# Antibody contacts with a bacterial DUF3223 domain-containing protein

The target was a bacterial DUF3223 domain-containing protein: MPAKPIDLGPMHFEKKEDAVAYLHKMLHRYDLGDKVSDDDAIILRAALAHHRDAEVKVGCGITYFSVRTADFGTRCFWLNRNDGTTEKFSHKTCIYST

The starting antibody Fv, numbered sequentially along each chain, was: VH: EVQLVQSGPELKKPGASVKVSCKASGYISRSFLLNWVRQAPGQGLEWMGWITFFFGEPTYADDFKGRFVFSLDTSVSTAYLQISSLKAEDTAVYYCERFNYFNNWGQGTLVTVSS VL: DIQVTQSPSSLSASVGDRVTITCITSTDPSKLSNWYQQKPGKVPKLLISGGNRLQPGVPSRFSGSGSGTDFTLTISSLQPEDVATYYCLQAHNGLFTFGQGTKVEIK

Predicted structure:
């Protein structure tokens, strides 16, 4: 089956599954509680733009991303808004929303 | 695919302002990242910064914070670069570019600043 | 902040020669390494993204490699139409920087 390509800002992936694998590896390069680097944040912003709930998740704007646990202890990316609020988001949902 | 068409050349005096347009035609994804790149005569490429059509909030290279302003009009799929308080050293070709796509550069806009 | 040093600044080679251009950054890790070609009087075009991903329509004699802070663009057999200036683009702290360029000529 032909895989669909996707762009994550400066990166082009011929297959969506490759983008998911890239973000999975990114997620696991951080310790829990870490701030995501500025370089990786470029990619995460681009991924978040694909998310079906992107407008709600962005809200008043995002200052930075972090890695924390989600429900049931799974590792997850978190956005941290300009007003200090935070919210988790799924990198898989970012890729497969479109 | 997407084509980027820029506004025509500009001749300005020091202290004036200029606004360069970059119209994107075709499909614009929410992750469409547009770079602005400067090339002074006989010089190399300088990355000025980027803007995305989804966020609309620009990021500037350090040397381009201040007199350089990126903006969008999403209703006409057009990005703008405005340069205020023009100086002779602003003389350059200004490109818009869709990052990470082959042949996705605007044709360039020559801005000439002279007395 | 980030320094991106491209070498050599110019080179002259014969048709058929192997040409190597190096791009070094002052900080690690850079995950974003693009190579651009600009022929005289033309707009630049992207040749290689992500260090090694050849763009559609780019001849297979072009290749990219490297890791950490050192990246290379190789032309395995230089052709007359490869006369151009080549630029690398690197990322650091959410900002990008071009190398100063390498002018390639045929002798």
């Amino acid at each position: 089956m032909p895989a669909k390509p996707i762009d994550l800002g400066p990166m082009h992936f011929e297959k969506k599954e490759d983008a998911v694998a890239y973000l999975h590896k990114m997620l696991h390069r951080y310790d829990l509680g870490d701030k995501v680097s500025d370089d990786d944040a470029i990619i995460l912003r681009a991924a978040l733009a694909h998310h079906r709930d992107a407008e709600v998740k962005v809200g008043c704007g995002i200052t930075y991303f972090s890695v924390r646990t989600a429900d049931f202890g799974t590792r997850c990316f978190w956005l941290n808004r300009n007003d200090g609020t935070t919210e988790k988001f799924s990198h898989k949902t970012c890729i497969y929303s479109t | 695919e997407v084509q980027l068409v820029q506004s025509g050349p500009e001749l300005k005096k020091p202290g004036a302002s200029v606004k360069v347009s970059c119209k994107a035609s075709g499909y614009i994804s929410r992750s469409f990242l547009l770079n602005w790149v400067r090339q002074a005569p006989g010089q190399g490429l300088e990355w000025m910064g980027w803007i995305t059509f989804f966020f609309g909030e620009p990021t500037y290279a350090d040397d381009f914070k201040g007199r350089f302003v990126f903006s969008l009009d999403t209703s006409v799929s057009t990005a703008y670069l405005q340069i205020s308080s023009l100086k002779a050293e602003d003389t350059a070709v200004y490109y818009c570019e869709r990052f990470n796509y082959f042949n996705n550069w605007g044709q360039g806009t020559l801005v000439t600043v002279s007395s | 902040d980030i320094q991106v040093t491209q070498s050599p600044s110019s080179l002259s080679a014969s048709v058929g020669d192997r040409v190597t251009i190096t791009c070094i950054t002052s900080t690690d890790p850079s995950k974003l390494s693009n190579w651009y070609q600009q022929k005289p009087g033309k707009v630049p075009k992207l040749l290689i993204s992500g260090g090694n991903r050849l763009q559609p329509g780019v001849p297979s004699r072009f290749s990219g490699s490297g890791s950490g802070t050192d990246f290379t663009l190789t032309i395995s057999s230089l052709q007359p139409e490869d006369v151009a200036t080549y630029y690398c683009l690197q990322a650091h702290n959410g900002l990008f920087t071009f190398g100063q360029g390498t002018k390639v000529e045929i002798k």

All structures and binding outcomes described here were computed, and none came from an assay.

## The CDR3 loops and their neighbours

The first mutant carried light G94K, replacing a CDR-L3 glycine whose backbone hydrogen-bonded to target D39. It was predicted to engage the target less strongly than its parent, the starting design. No reliable complex emerged, but this loop may have needed the small size or flexibility of glycine.

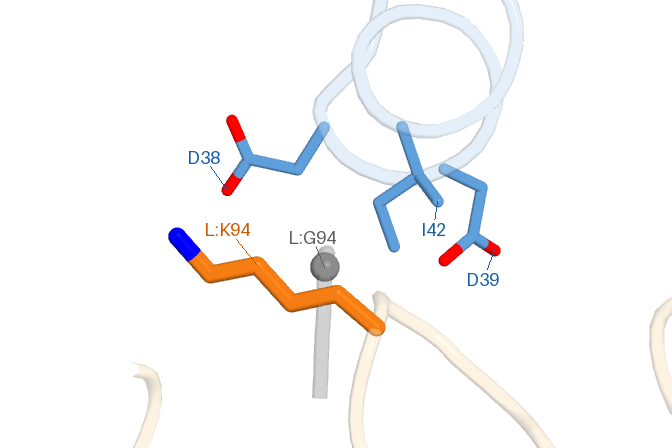
Light G94K beside target D38, D39 and I42, with the old side chain gray, the new one orange and target residues blue. Here and below, any dashes link polar atoms that lie close in one sampled model; only those that persist from model to model count as bonds in the text.

Heavy F99W/light L32V altered residues that both lay against target P10, the leucine also reaching target M11. With these edits, the modelled association seemed to deteriorate. The binder's placement was uncertain, although enlarging one side chain while shortening the other could have spoiled the fit around the proline.

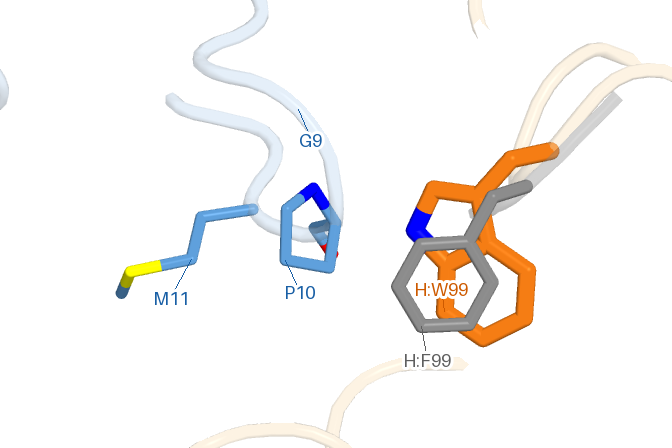
Heavy F99W with target G9, P10 and M11.

Heavy R30N/F99Y changed the same phenylalanine and an arginine that contacted target A49, hydrogen-bonded to the backbone of target A49 and H51, and formed a salt bridge with target E55. On this prediction, the pair would make binding far weaker. No dependable structure resulted. Asparagine lacks arginine's reach and charge, but its effect could not be separated from the tyrosine's.

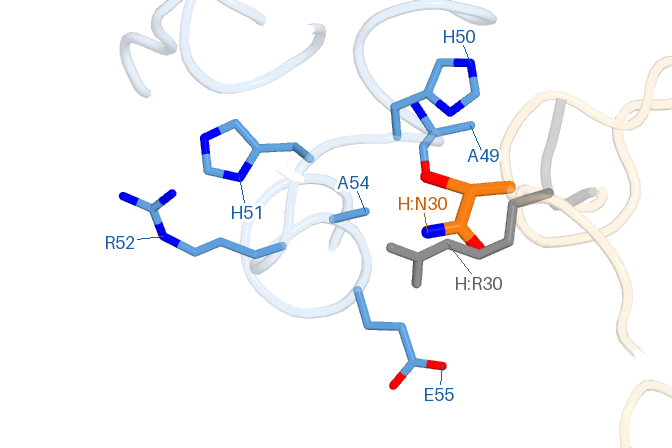
Heavy R30N with target A49, H50, H51, R52, A54 and E55.

In heavy N100Y/light F96K, the asparagine had only grazed target H12, whereas the phenylalanine had rested on target P10. This mutant was predicted to engage the target far less strongly than the parent. Its position was unresolved, though a charge beside the nonpolar proline ring was one plausible cost.

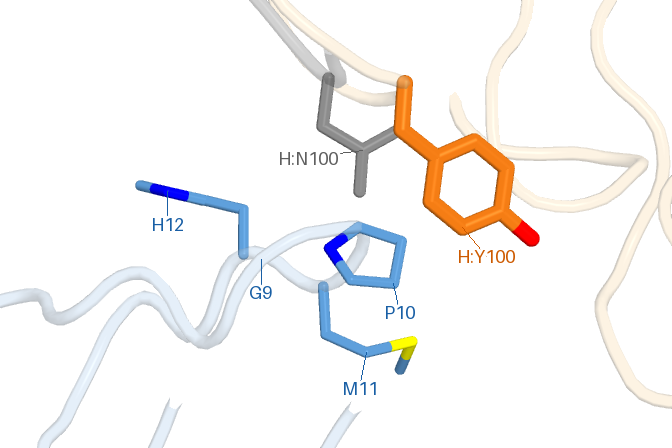
Heavy N100Y with target G9, P10, M11 and H12.

Heavy S31I/F99D replaced the ring against target P10 and a serine that hydrogen-bonded to target H50 and the backbone of target D7. The computed association deteriorated sharply, leaving no trustworthy arrangement. Loss of the hydroxyl or a new negative charge near target D7 might have contributed.

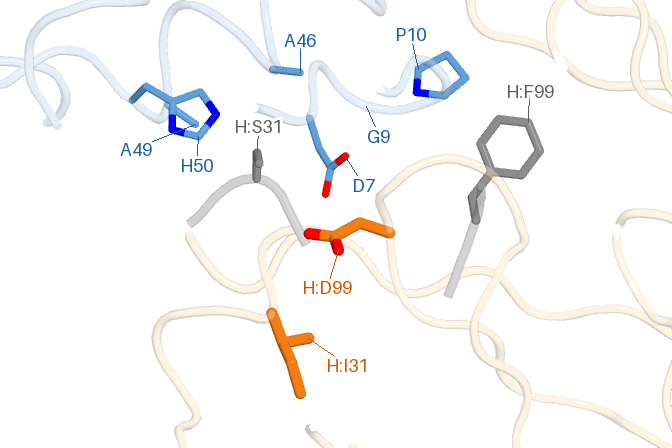
Heavy S31I/F99D laid onto the parent's pose, with target D7, G9, P10, A46, A49 and H50.

Heavy F99N/light A91L again exchanged the ring against target P10, along with an alanine that scarcely reached target D39. On this prediction, the edits would make binding stronger, and the mutant became the parent. Heavy N99 lay against target G9 and hydrogen-bonded to its backbone, while light L91 met target D39 and I42. Heavy S31 gained contact with target A46, and heavy R30 lost its bond to target H51. The amide's hydrogen bond, the leucine's larger nonpolar surface, or both could have explained the gain.

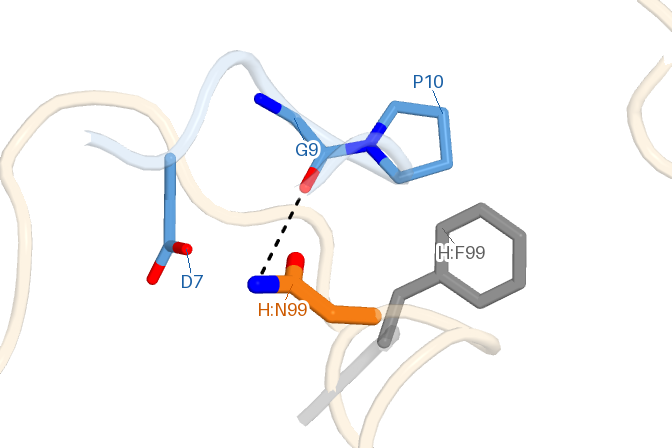
Heavy F99N with target D7, G9 and P10.

Heavy S31N/light G94R replaced the serine, now touching target D7, A46 and H50, and the glycine bonded to target D39. The mutant was predicted to engage the target far less strongly than the parent, and could not be placed reliably. As with lysine earlier, a long side chain may have fitted poorly at light 94, although the heavy-chain edit could also have mattered.

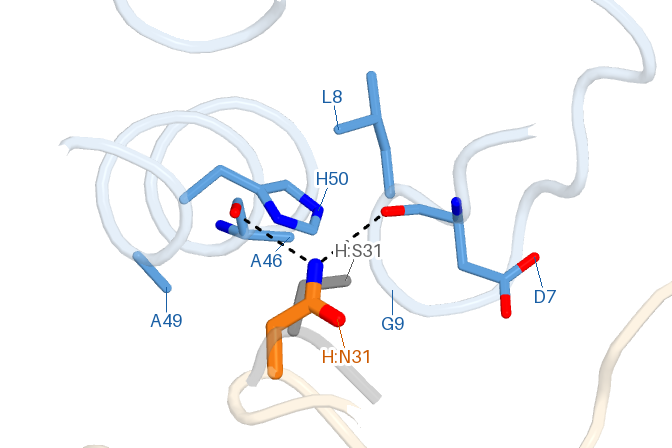
Heavy S31N with target D7, L8, G9, A46, A49 and H50.

Heavy F102Y added a hydroxyl to a ring lying against target D7 and H12. The predicted association seemed to hold, and the parent was retained. The tyrosine hydrogen-bonded to both residues, but heavy R98 lost its salt bridge with target D7, so the polar gains and losses may have cancelled.

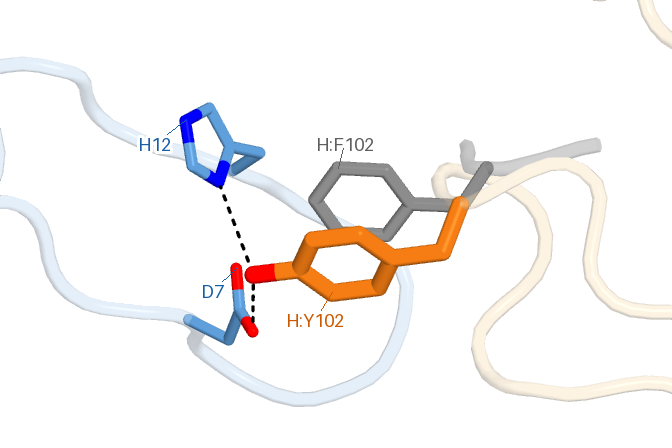
Heavy F102Y with target D7 and H12.

## CDR-H2 and the surrounding interface

Heavy T52F replaced a threonine with no persistent target contact. On this prediction, the edit would make binding stronger, and it was carried into the parent. The new ring settled against target R45 and A46, and heavy F55 gained contact with target A49. Phenylalanine probably covered helical surface beyond threonine's reach, including the nonpolar stem of the arginine.

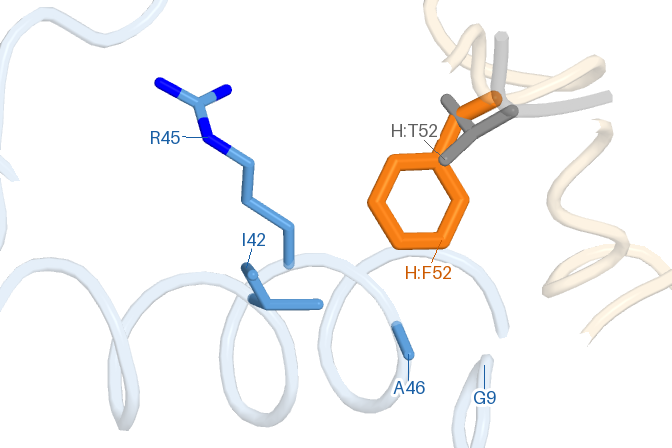
Heavy T52F with target G9, I42, R45 and A46.

The next mutant combined heavy L33N/N99K/F102H with light L91M. Heavy L33 had brushed target G9, P10 and I42, heavy N99 had met target G9 and P10, heavy F102 had touched target H12, and light L91 had contacted target D39 and I42. The mutant was predicted to engage the target far less strongly than the parent. Without a credible complex, the loss could not be traced to any one edit.

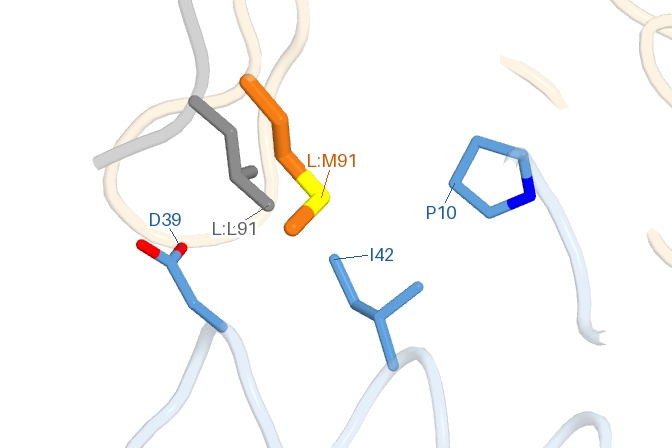
Light L91M with target P10, D39 and I42.

Heavy F54L exchanged a ring that covered target A49, A54 and E55. With this edit alone, the modelled association deteriorated sharply. Leucine still met target A49 and E55 but missed target A54. Heavy R30 also lost its packing against target A49, and heavy S31 its contacts with target D7 and A46. The broad ring may therefore have helped to seat the neighbouring CDR-H1.

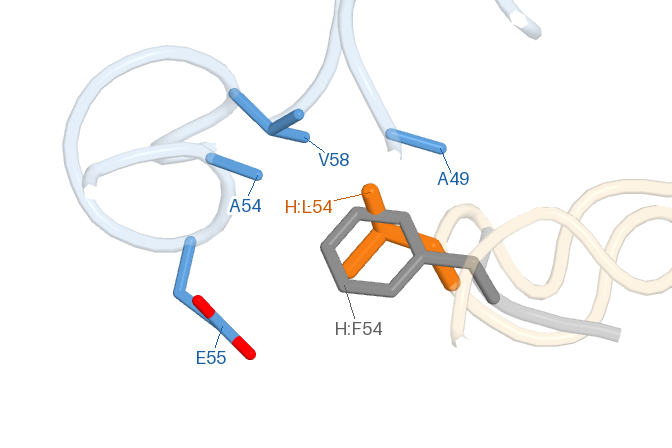
Heavy F54L with target A49, A54, E55 and V58.

## CDR-H1 and the adjoining loops

Heavy S31Y replaced the serine, which in this parent touched target A46 and hydrogen-bonded to target H50 and the backbone of target D7 and G9. On this prediction, the edit would make binding weaker. Tyrosine lay against target A49, H50 and T98 but formed none of those bonds. Nearby contacts shifted, with heavy R30 and F55 both losing packing against target A49. In this setting, the added surface apparently did not repay the losses.

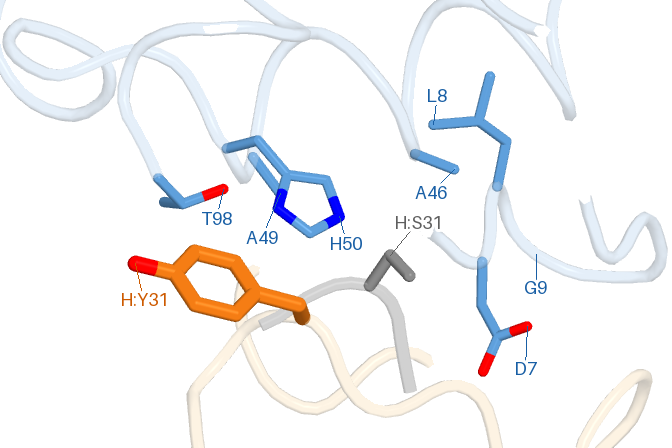
Heavy S31Y with target D7, L8, G9, A46, A49, H50 and T98.

Heavy F52I/F55W/N99I was then combined with light K31Y. Heavy F52 had covered target R45 and A46, heavy F55 had met target R45, A49 and V58, and heavy N99 had bonded to target G9. Light K31 had sat near the like charge of target R29. The mutant was predicted to engage the target far less strongly than the parent. Heavy W55 reached target L48 and I62, and light Y31 met target M11, D39 and I43. However, heavy I52 only skimmed the helix, and heavy I99 touched target P10 without the bond to target G9. These losses may have outweighed the new contacts.

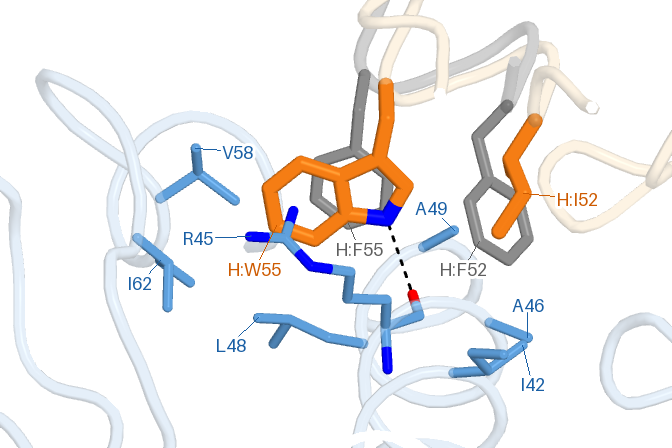
Heavy F55W/F52I with target I42, R45, A46, L48, A49, V58 and I62.

Heavy S31Y/F32L/N99F with light N93D revisited the serine bonded to target D7, G9 and H50 and the asparagine bonded to target G9. Heavy F32 had made no lasting contact, and the backbone of light N93 had bonded to target D39. The predicted association improved greatly, and this mutant became the parent. Heavy Y31 met target A49 and H50, heavy F99 returned to target P10, light D93 kept the backbone bond, and heavy L32 remained out of contact. Elsewhere, heavy F52 reached target A49, heavy F55 traded target A49 for L48, and heavy E57 hydrogen-bonded to target N82. Since heavy S31Y alone had been unfavourable, the accompanying edits may have repositioned the loops, but the contacts did not single out a cause.

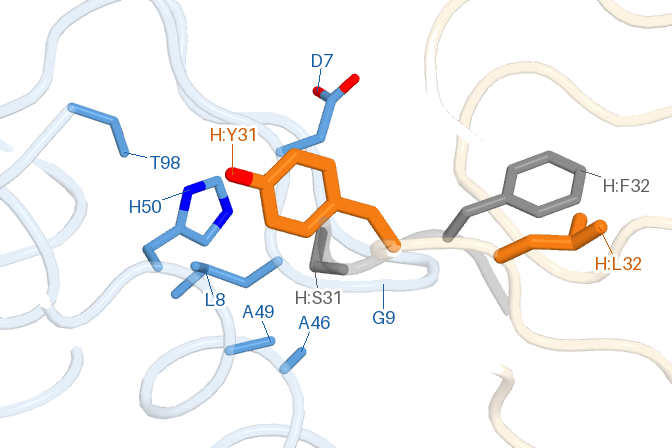
Heavy S31Y/F32L with target D7, L8, G9, A46, A49, H50 and T98.

Heavy F52I/F102N was paired with light L32F/H92N. Heavy F52 had spanned target R45, A46 and A49, and light L32 had touched target P10. Heavy F102 and light H92 had only grazed target D7 and D39, respectively. On this prediction, the edits would make binding far weaker. Neither new heavy-chain residue held a contact, while the light-chain replacements kept their predecessors' partners. The bonds from heavy E57 to target N82 and from heavy Y101 to target G9 disappeared. Losing the ring at heavy 52 was a plausible cause, though this mutant did not isolate it.

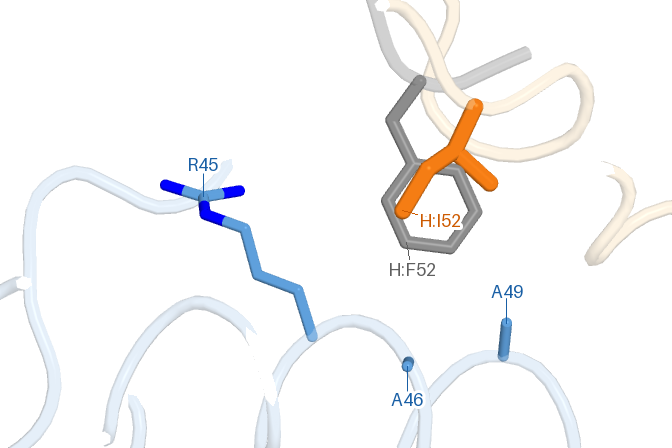
Heavy F52I with target R45, A46 and A49.

## The interface as a whole

The best design carried heavy S31Y/F32L/T52F and light A91L/N93D, with heavy 99 restored to phenylalanine. It was predicted to bind far more strongly than the starting Fv, through a confidently modelled interface.

Its sequence was: VH: EVQLVQSGPELKKPGASVKVSCKASGYISRYLLLNWVRQAPGQGLEWMGWIFFFFGEPTYADDFKGRFVFSLDTSVSTAYLQISSLKAEDTAVYYCERFNYFNNWGQGTLVTVSS VL: DIQVTQSPSSLSASVGDRVTITCITSTDPSKLSNWYQQKPGKVPKLLISGGNRLQPGVPSRFSGSGSGTDFTLTISSLQPEDVATYYCLQLHDGLFTFGQGTKVEIK

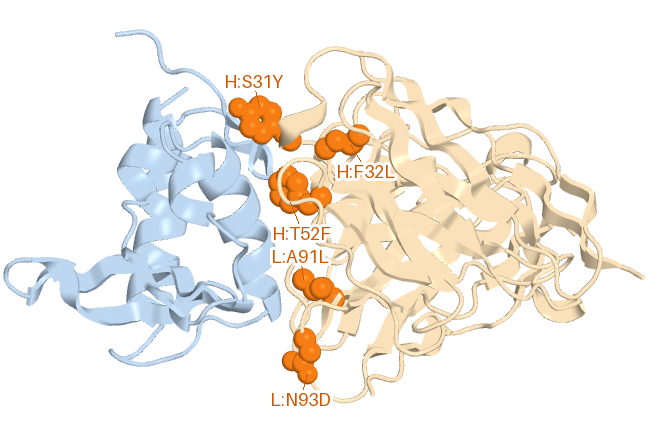
The final complex, with the target pale blue, the binder pale orange and side chains that differ from the start as orange spheres.

The predictions favoured aromatic cover over the helical target surface from R45 to V58. Single edits supported phenylalanine at heavy 52 and 54, while heavy F55 extended this patch to target L48 and V58. Salt bridges flanked it, from heavy R30 to target E55 and from heavy E57 to target R45.

Target G9 and P10 were held by heavy L33 and F99, light L32 and the backbone of heavy Y101, although asparagine was also accommodated at heavy 99. Around target D39 and I42, the favoured arrangement combined nonpolar contacts from light L91 and heavy W50 with backbone hydrogen bonds from light D93 and G94.

The predictions argued against aliphatic replacements for the rings at heavy 52 and 54 and against long basic residues at light 94. Less directly, they disfavoured new charges beside target P10. Tyrosine at heavy 31 was favoured only together with its accompanying edits, and extra hydrogen bonds from heavy 102 brought no predicted gain when a salt bridge was lost in exchange.